Minibinder variants against a Lactococcus site-specific integrase

The target is a site-specific integrase from Lactococcus, possibly a single domain of it.

Target sequence: MWVANLDLQFALNKVMNYLETHNTRYWLFCEWLYLNGLRYSEAAGMLKKDVIISEDRNFCKVTGALDYAGKKADEIKKINQTKTIASLREVDLNSKAVEIYTKACDLSLNSEYIFSTSTGTPIHISAIDTFLREHKERMGIDKNKKLSSHIFRHTHISKLAELEVPLHIIQRRVGHQNESVTRDIYLHITSRAKDKTKKLLEMI

Starting binder sequence: ELDEEFKEFLKELNIEDNKELLKALEDNFKKYVSGELSFDELFKNMEDFLFKHEPVFEDFMMFLEFKIVDQ

Predicted structure:
Amino acid sequence: MWVANLDLQFALNKVMNYLETHNTRYWLFCEWLYLNGLRYSEAAGMLKKDVIISEDRNFCKVTGALDYAGKKADEIKKINQTKTIASLREVDLNSKAVEIYTKACDLSLNSEYIFSTSTGTPIHISAIDTFLREHKERMGIDKNKKLSSHIFRHTHISKLAELEVPLHIIQRRVGHQNESVTRDIYLHITSRAKDKTKKLLEMI
Amino acid sequence: ELDEEFKEFLKELNIEDNKELLKALEDNFKKYVSGELSFDELFKNMEDFLFKHEPVFEDFMMFLEFKIVDQ
């Protein structure tokens, strides 16, 4: 019934515009989440060595995630494996993602992490989600609108579904955990393809 | 209908052994749907639970965004 809708993209644009001018480190991190469909802890724990830039292919390796539950920033460390084997994956990077990577590395010269605080520690999700919540109205987003860091991955999935990327390709890219929610989003977004299929059937 | 969709969602998470997390999800979901909690309040109530179980956190947030109209 429900729409992963134009309102989601509209909110994302407002968030990104605000972040770009008010917090460059958070902007680069949120762009990385959106462009690549990563979980927060996967992106926050990604090391510079996990990104491969070459003439043939640009990609990042999702090999682990931060374990930051209940920990101070200087106590957070990467767990080298994801919670399931299905989460181990390579994620292809488009040209914009490579630009984001380059800029993020310029701001994290004192860290092995792509995305760090000014002191080289990983960025804590509570800091980003607190920033989003406290600045929601300044971003031009209604105070009653659901806004959290999850919107970036959700929008990534929705955009790929709109482009008619096959569901199993999306699931492998984003490291699926609950196929029913991702499947429901995909089926809702691609319901317009049903009308297109009817027309295409007339051509055979 | 929504309650049944939520129960089905919970079953798919495979968290039957984590009674504390199940209770937190159920209690906060009901309070959010009834309007007792705003989204921001729900998020803050569950932040520590959901970060310990990040795939559950993401799936629950996507369930809320996809299945529930903004208050």

All structures and outcomes here are computed predictions, and none has been confirmed by experiment.

1. The binder substitutions F43I/E47F are expected to reduce affinity sharply. In the starting design, Phe43 on helix 3 rests against target Asp129 and Ser148, while Glu47 only grazes target Ser126. The candidate cannot be placed reliably on the target, so its contacts are unknown. A shorter, branched isoleucine may fail to cover the surface under the ring, though either change could be responsible. The starting design remains the parent sequence.

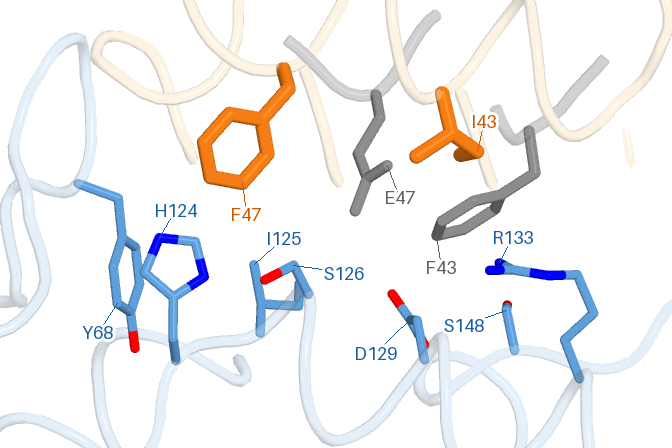
F43I/E47F near target Ser126, Asp129 and Ser148, with old side chains in gray, new ones in orange and target residues in blue. The close-ups each come from a single predicted structure, whose polar contacts are dashed; the text follows the consensus of the predictions, so the two can differ.

2. With F43N/P55L, the modelled interaction gets weaker. Small, polar asparagine replaces the ring lying on target Asp129 and Ser148, and leucine replaces a helix 4 proline that brushes target Arg39, Lys83 and Gln177. No dependable bound structure emerges. Loss of aromatic packing is a plausible cause, but it cannot be separated from loss of the proline.

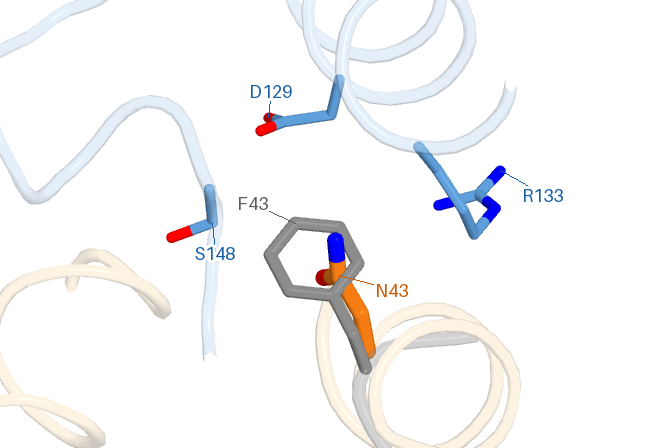
F43N overlaid on the parent's bound position, beside target Asp129, Arg133 and Ser148.

3. The L13N/F51M candidate is expected to be a much weaker binder. In the parent, Phe51 sits against target Tyr68 and Ile125, and Leu13 has only marginal contact with target Asn178. The new binding mode is uncertain. Flexible methionine may fit that hydrophobic patch less well than a flat ring, and asparagine may destabilize binder helix 1.

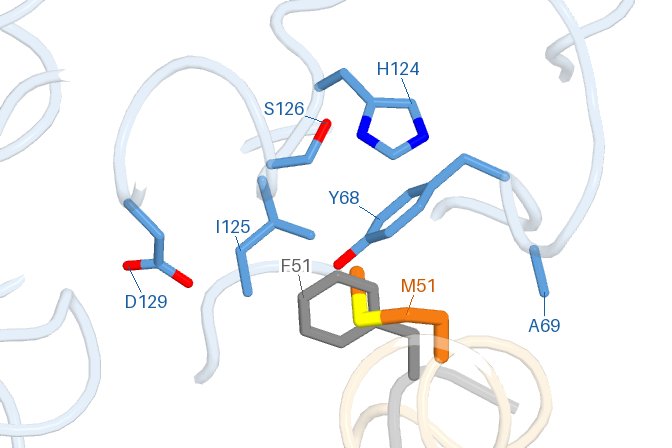
F51M with target Tyr68, Ala69, His124 and Ile125.

4. E12K/E58D is expected to enhance affinity greatly. Binder Glu12 hydrogen-bonds to target Ser180, whereas Lys12 simply leans on it. On helix 4, Asp58 keeps the salt bridges that Glu58 makes with target Arg39 and Arg153, and adds packing against target His150. Binder Val69 also gains contact with target Met1. The shorter acid may let the helix sit closer to this basic patch, although the two effects are not separated. This candidate becomes the parent sequence.

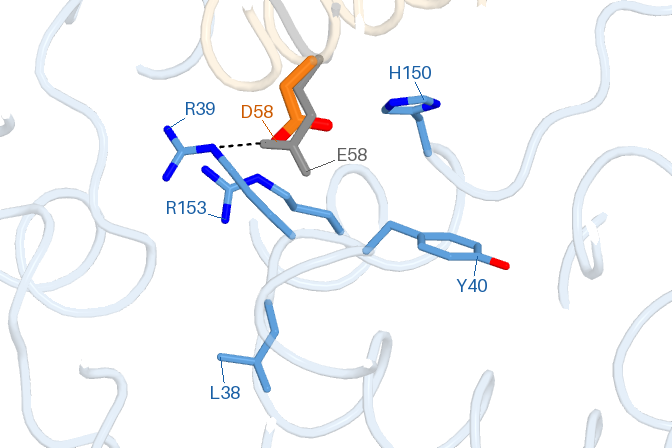
E58D among target Arg39, Tyr40, His150 and Arg153.

5. The modelled interaction gets much weaker with E47K/F57I. The parent's Glu47 touches target Ser126 and lies near the like-charged target Asp129, so lysine looks electrostatically reasonable. However, the candidate also gives up the Phe57 ring that meets target His150, and that loss may outweigh any benefit. Without a reliable structure, this reading stays tentative.

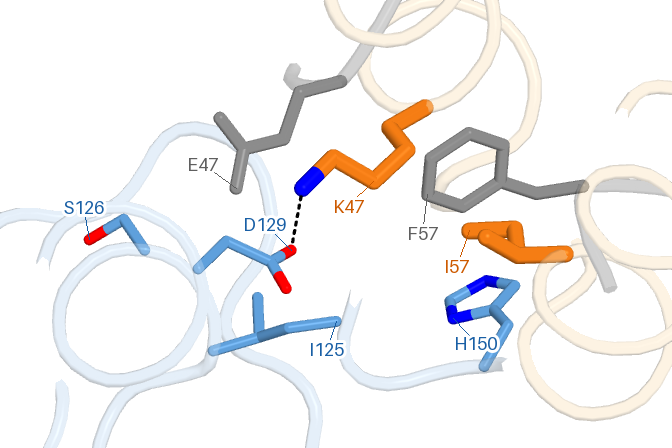
E47K/F57I beside target Ser126, Asp129 and His150.

6. L13Y/L64F is expected to give a far weaker binder. Both leucines are peripheral in the parent, with Leu13 skimming target Asn178 and Leu64 skimming target Lys146, and the candidate has no well-defined placement. These light contacts do not explain the result. The larger rings might crowd the interface or the binder's own helices.

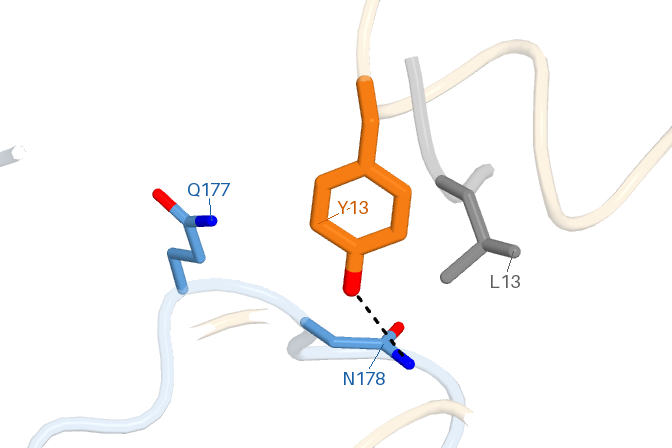
L13Y next to target Gln177 and Asn178.

7. F57E/I68G is expected to reduce affinity substantially. Glu57 trades ring packing on target His150 for a hydrogen bond, and Gly68 loses the backbone hydrogen bond from Ile68 to target Lys146. The binder's tail rearranges: Val69 leaves target Met1 and bonds to Lys146, while Asp70 loses its packing on target Lys145 and its bond to the Lys146 backbone. Binder Asp59 gains a hydrogen bond to target Asn178. The new polar contacts apparently cannot make up for a lost ring and a more flexible tail.

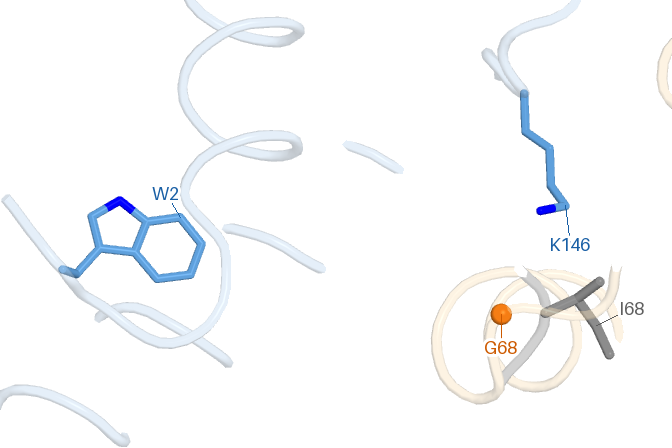
I68G with target Trp2 and Lys146.

8. With K12L/D48W, the modelled interaction gets stronger. Leu12 lies against target Glu179 as well as Ser180, extending the contact made by lysine. Trp48 just reaches target Gly70, whereas Asp48 has no consistent partner. Binder Asp58 also gains packing and hydrogen bonds with target His154. The benefit may come from broader packing at position 12 or better seating of helix 4, and neither substitution can be credited alone. Both are carried into the parent sequence.

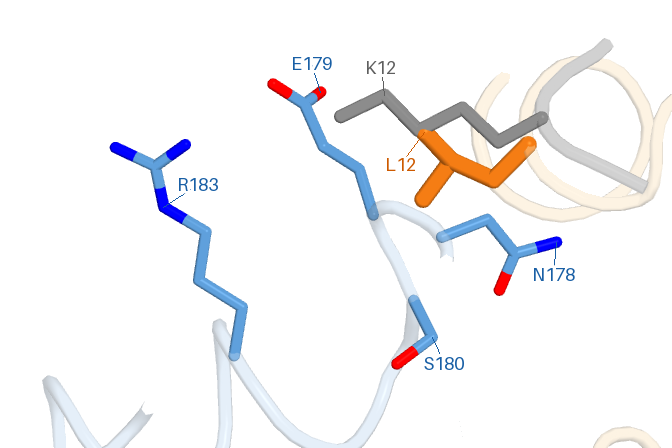
K12L near target Asn178, Glu179, Ser180 and Arg183.

9. The D59T/F63T candidate is expected to be a much weaker binder. In the parent, Asp59 hydrogen-bonds to target His176 and Phe63 lightly touches target Val181. The threonines' contacts cannot be assigned with confidence. Besides possibly losing that bond, the candidate puts two beta-branched residues in helix 4, which may destabilize it.

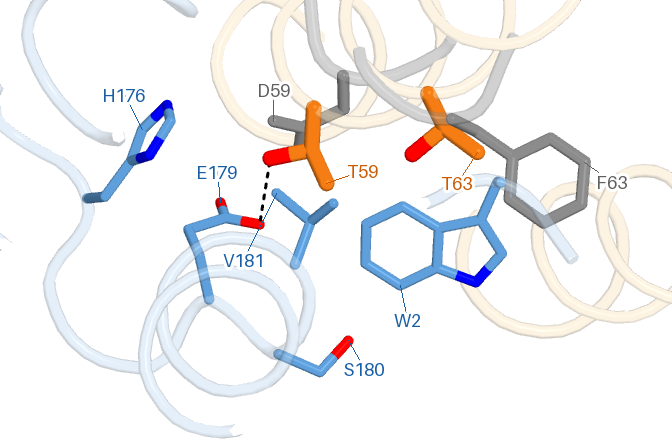
D59T/F63T with target Trp2, His176 and Val181.

10. E5N/F43I is expected to reduce affinity markedly. Asn5 loses the hydrogen bond that Glu5 makes to the backbone of target Met1. Phe43 covers target Asp129, Ser148 and His150, but Ile43 only brushes target Asp129 and Arg133. Binder Lys44 also comes away from Arg133, and binder Asp58 loses its packing and backbone hydrogen bond with target His154. Together with candidates 1 and 2, this suggests that position 43 needs its ring, though it is never changed alone.

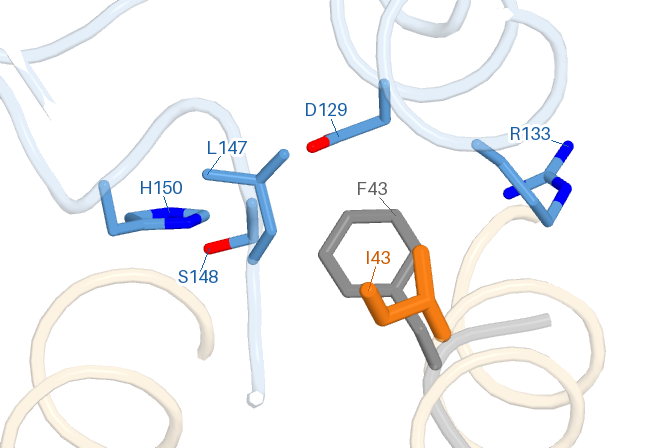
F43I beside target Asp129, Arg133, Ser148 and His150.

11. L64F/E65F makes the modelled interaction far weaker. In the current parent, Leu64 rests on target Lys146, and Glu65 both contacts and hydrogen-bonds to target His154. No trustworthy complex is predicted for the candidate. A phenylalanine side chain cannot supply that hydrogen bond, and a second poor result with L64F hints that a ring fits badly at position 64.

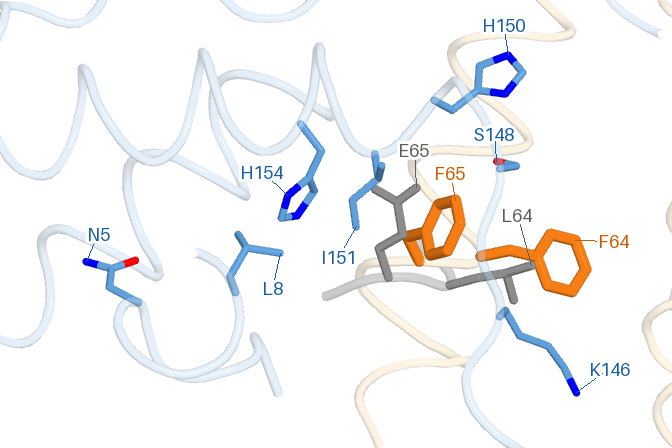
L64F/E65F near target Lys146, Ile151 and His154.

12. F9W/K67A is expected to produce a much weaker binder. The parent's Phe9 meets target Val181, and its Lys67 lies against target Trp2. The candidate's position on the target is unresolved. Tryptophan may be too bulky for the space beside Val181, while alanine lacks the long chain that lysine can lay across an aromatic ring.

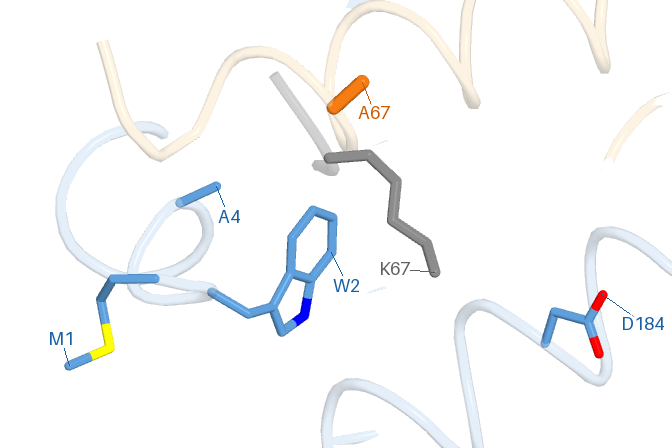
K67A with target Met1, Trp2, Ala4 and Asp184.

13. E1R/D58E is expected to reduce affinity greatly. Binder position 1 has no lasting target contact with either side chain. Asp58 engages target His150, Arg153 and His154, whereas Glu58 turns to target Arg39 and Tyr40, and the binder shifts. Its Asp59 gains a salt bridge to Arg39, and its Phe66 meets target Asp184 and His188. Meanwhile, binder Glu54 loses its bond to Tyr40, and binder Met62 and Leu64 leave target Ile185 and Lys146, respectively. As in candidate 4, the acid's length probably matters, although an effect of Arg1 is not excluded.

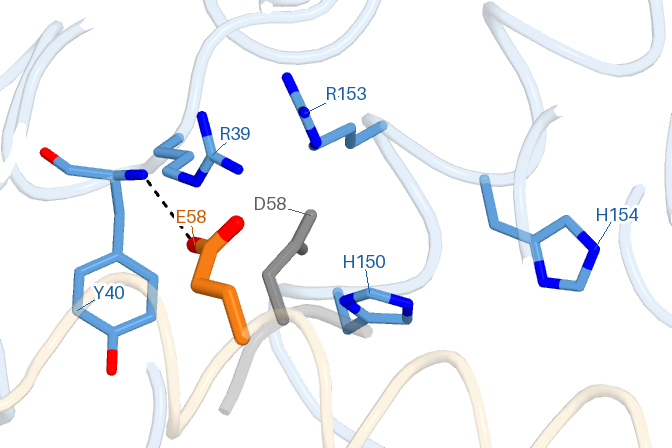
D58E among target Arg39, Tyr40, His150, Arg153 and His154.

14. With F39E/K44I, the modelled interaction gets much weaker. In the parent, Phe39 spans target loop residues Lys146, Leu147 and Ser148, and Lys44 lies alongside target Arg133. The new contacts are too uncertain to describe. Despite the basic residues nearby, glutamate is probably a poor replacement for a broad nonpolar face, and isoleucine may add a cost in helix stability.

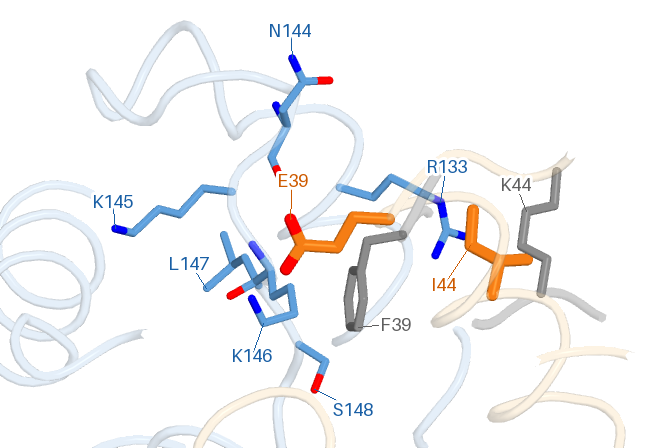
F39E/K44I overlaid on the parent's bound position, near target Arg133, Lys146, Leu147 and Ser148.

15. The E54R/D59T candidate is expected to be a far weaker binder. The parent's Glu54 hydrogen-bonds to the backbone of target Tyr40 and Ser41 and to the Ser41 side chain, while touching target Arg39. The candidate has no convincing bound arrangement. Arginine cannot accept hydrogen bonds as a carboxylate does and would probably be repelled by Arg39. D59T may also forfeit the bond to target His176.

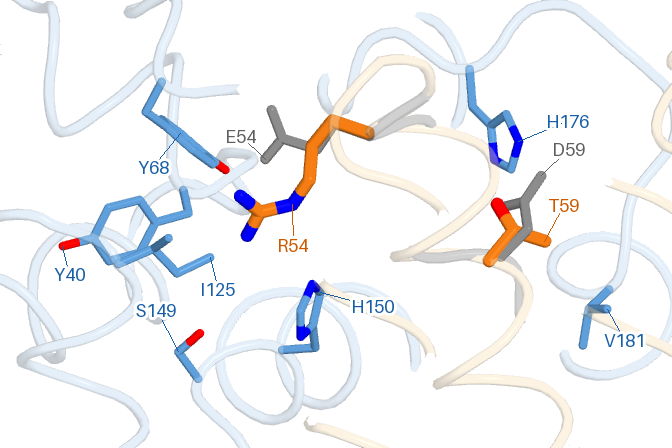
E54R/D59T overlaid on the parent's bound position, with target Tyr40, His150 and His176.

The best design overall is candidate 8, which carries E12L/D48W/E58D relative to the start. It is expected to be a much stronger binder than the starting design, and its interface is predicted with confidence.

Final sequence: ELDEEFKEFLKLLNIEDNKELLKALEDNFKKYVSGELSFDELFKNMEWFLFKHEPVFDDFMMFLEFKIVDQ

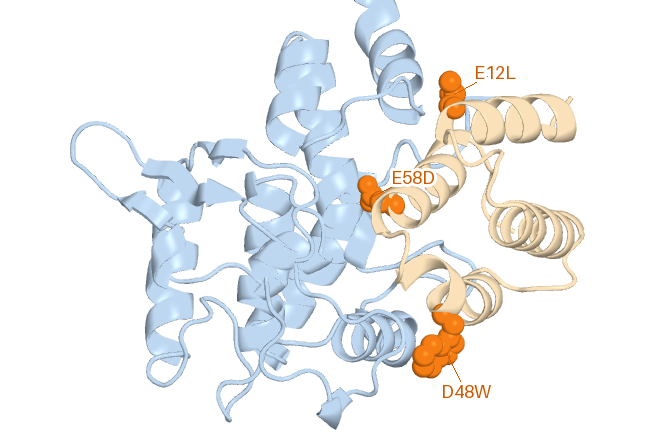
The final complex, with the target in pale blue, the binder in pale orange and the E12L/D48W/E58D side chains as orange spheres.

Against this target, the predictions favor precisely placed acids on binder helix 4. Position 58 appears to suit a short aspartate, which pairs with target Arg153 and engages target His150 and His154. Binder Glu54 bonds to target Tyr40 and Ser41, while binder Asp59 and Glu65 bond to target His176 and His154. Two other binder acids, never varied, form salt bridges: Asp40 with target Lys136, and Asp70 with target Lys145 and Lys146.

Around these polar contacts, the predictions favor phenylalanine at binder positions 9, 39, 43, 51 and 57, leucine at 12 and 64, and a tail held against target Lys146 by the Ile68 backbone. Binder Met62 and Phe66 add broad, untested packing, while Trp48 makes little contact.

Because substitutions come in pairs, each single-position preference is an inference. With that caution, the predictions argue against replacing interface rings with smaller or charged side chains, lengthening Asp58, reversing the charge at 54, adding a ring at 64, and introducing threonines into helix 4 or glycine into the tail.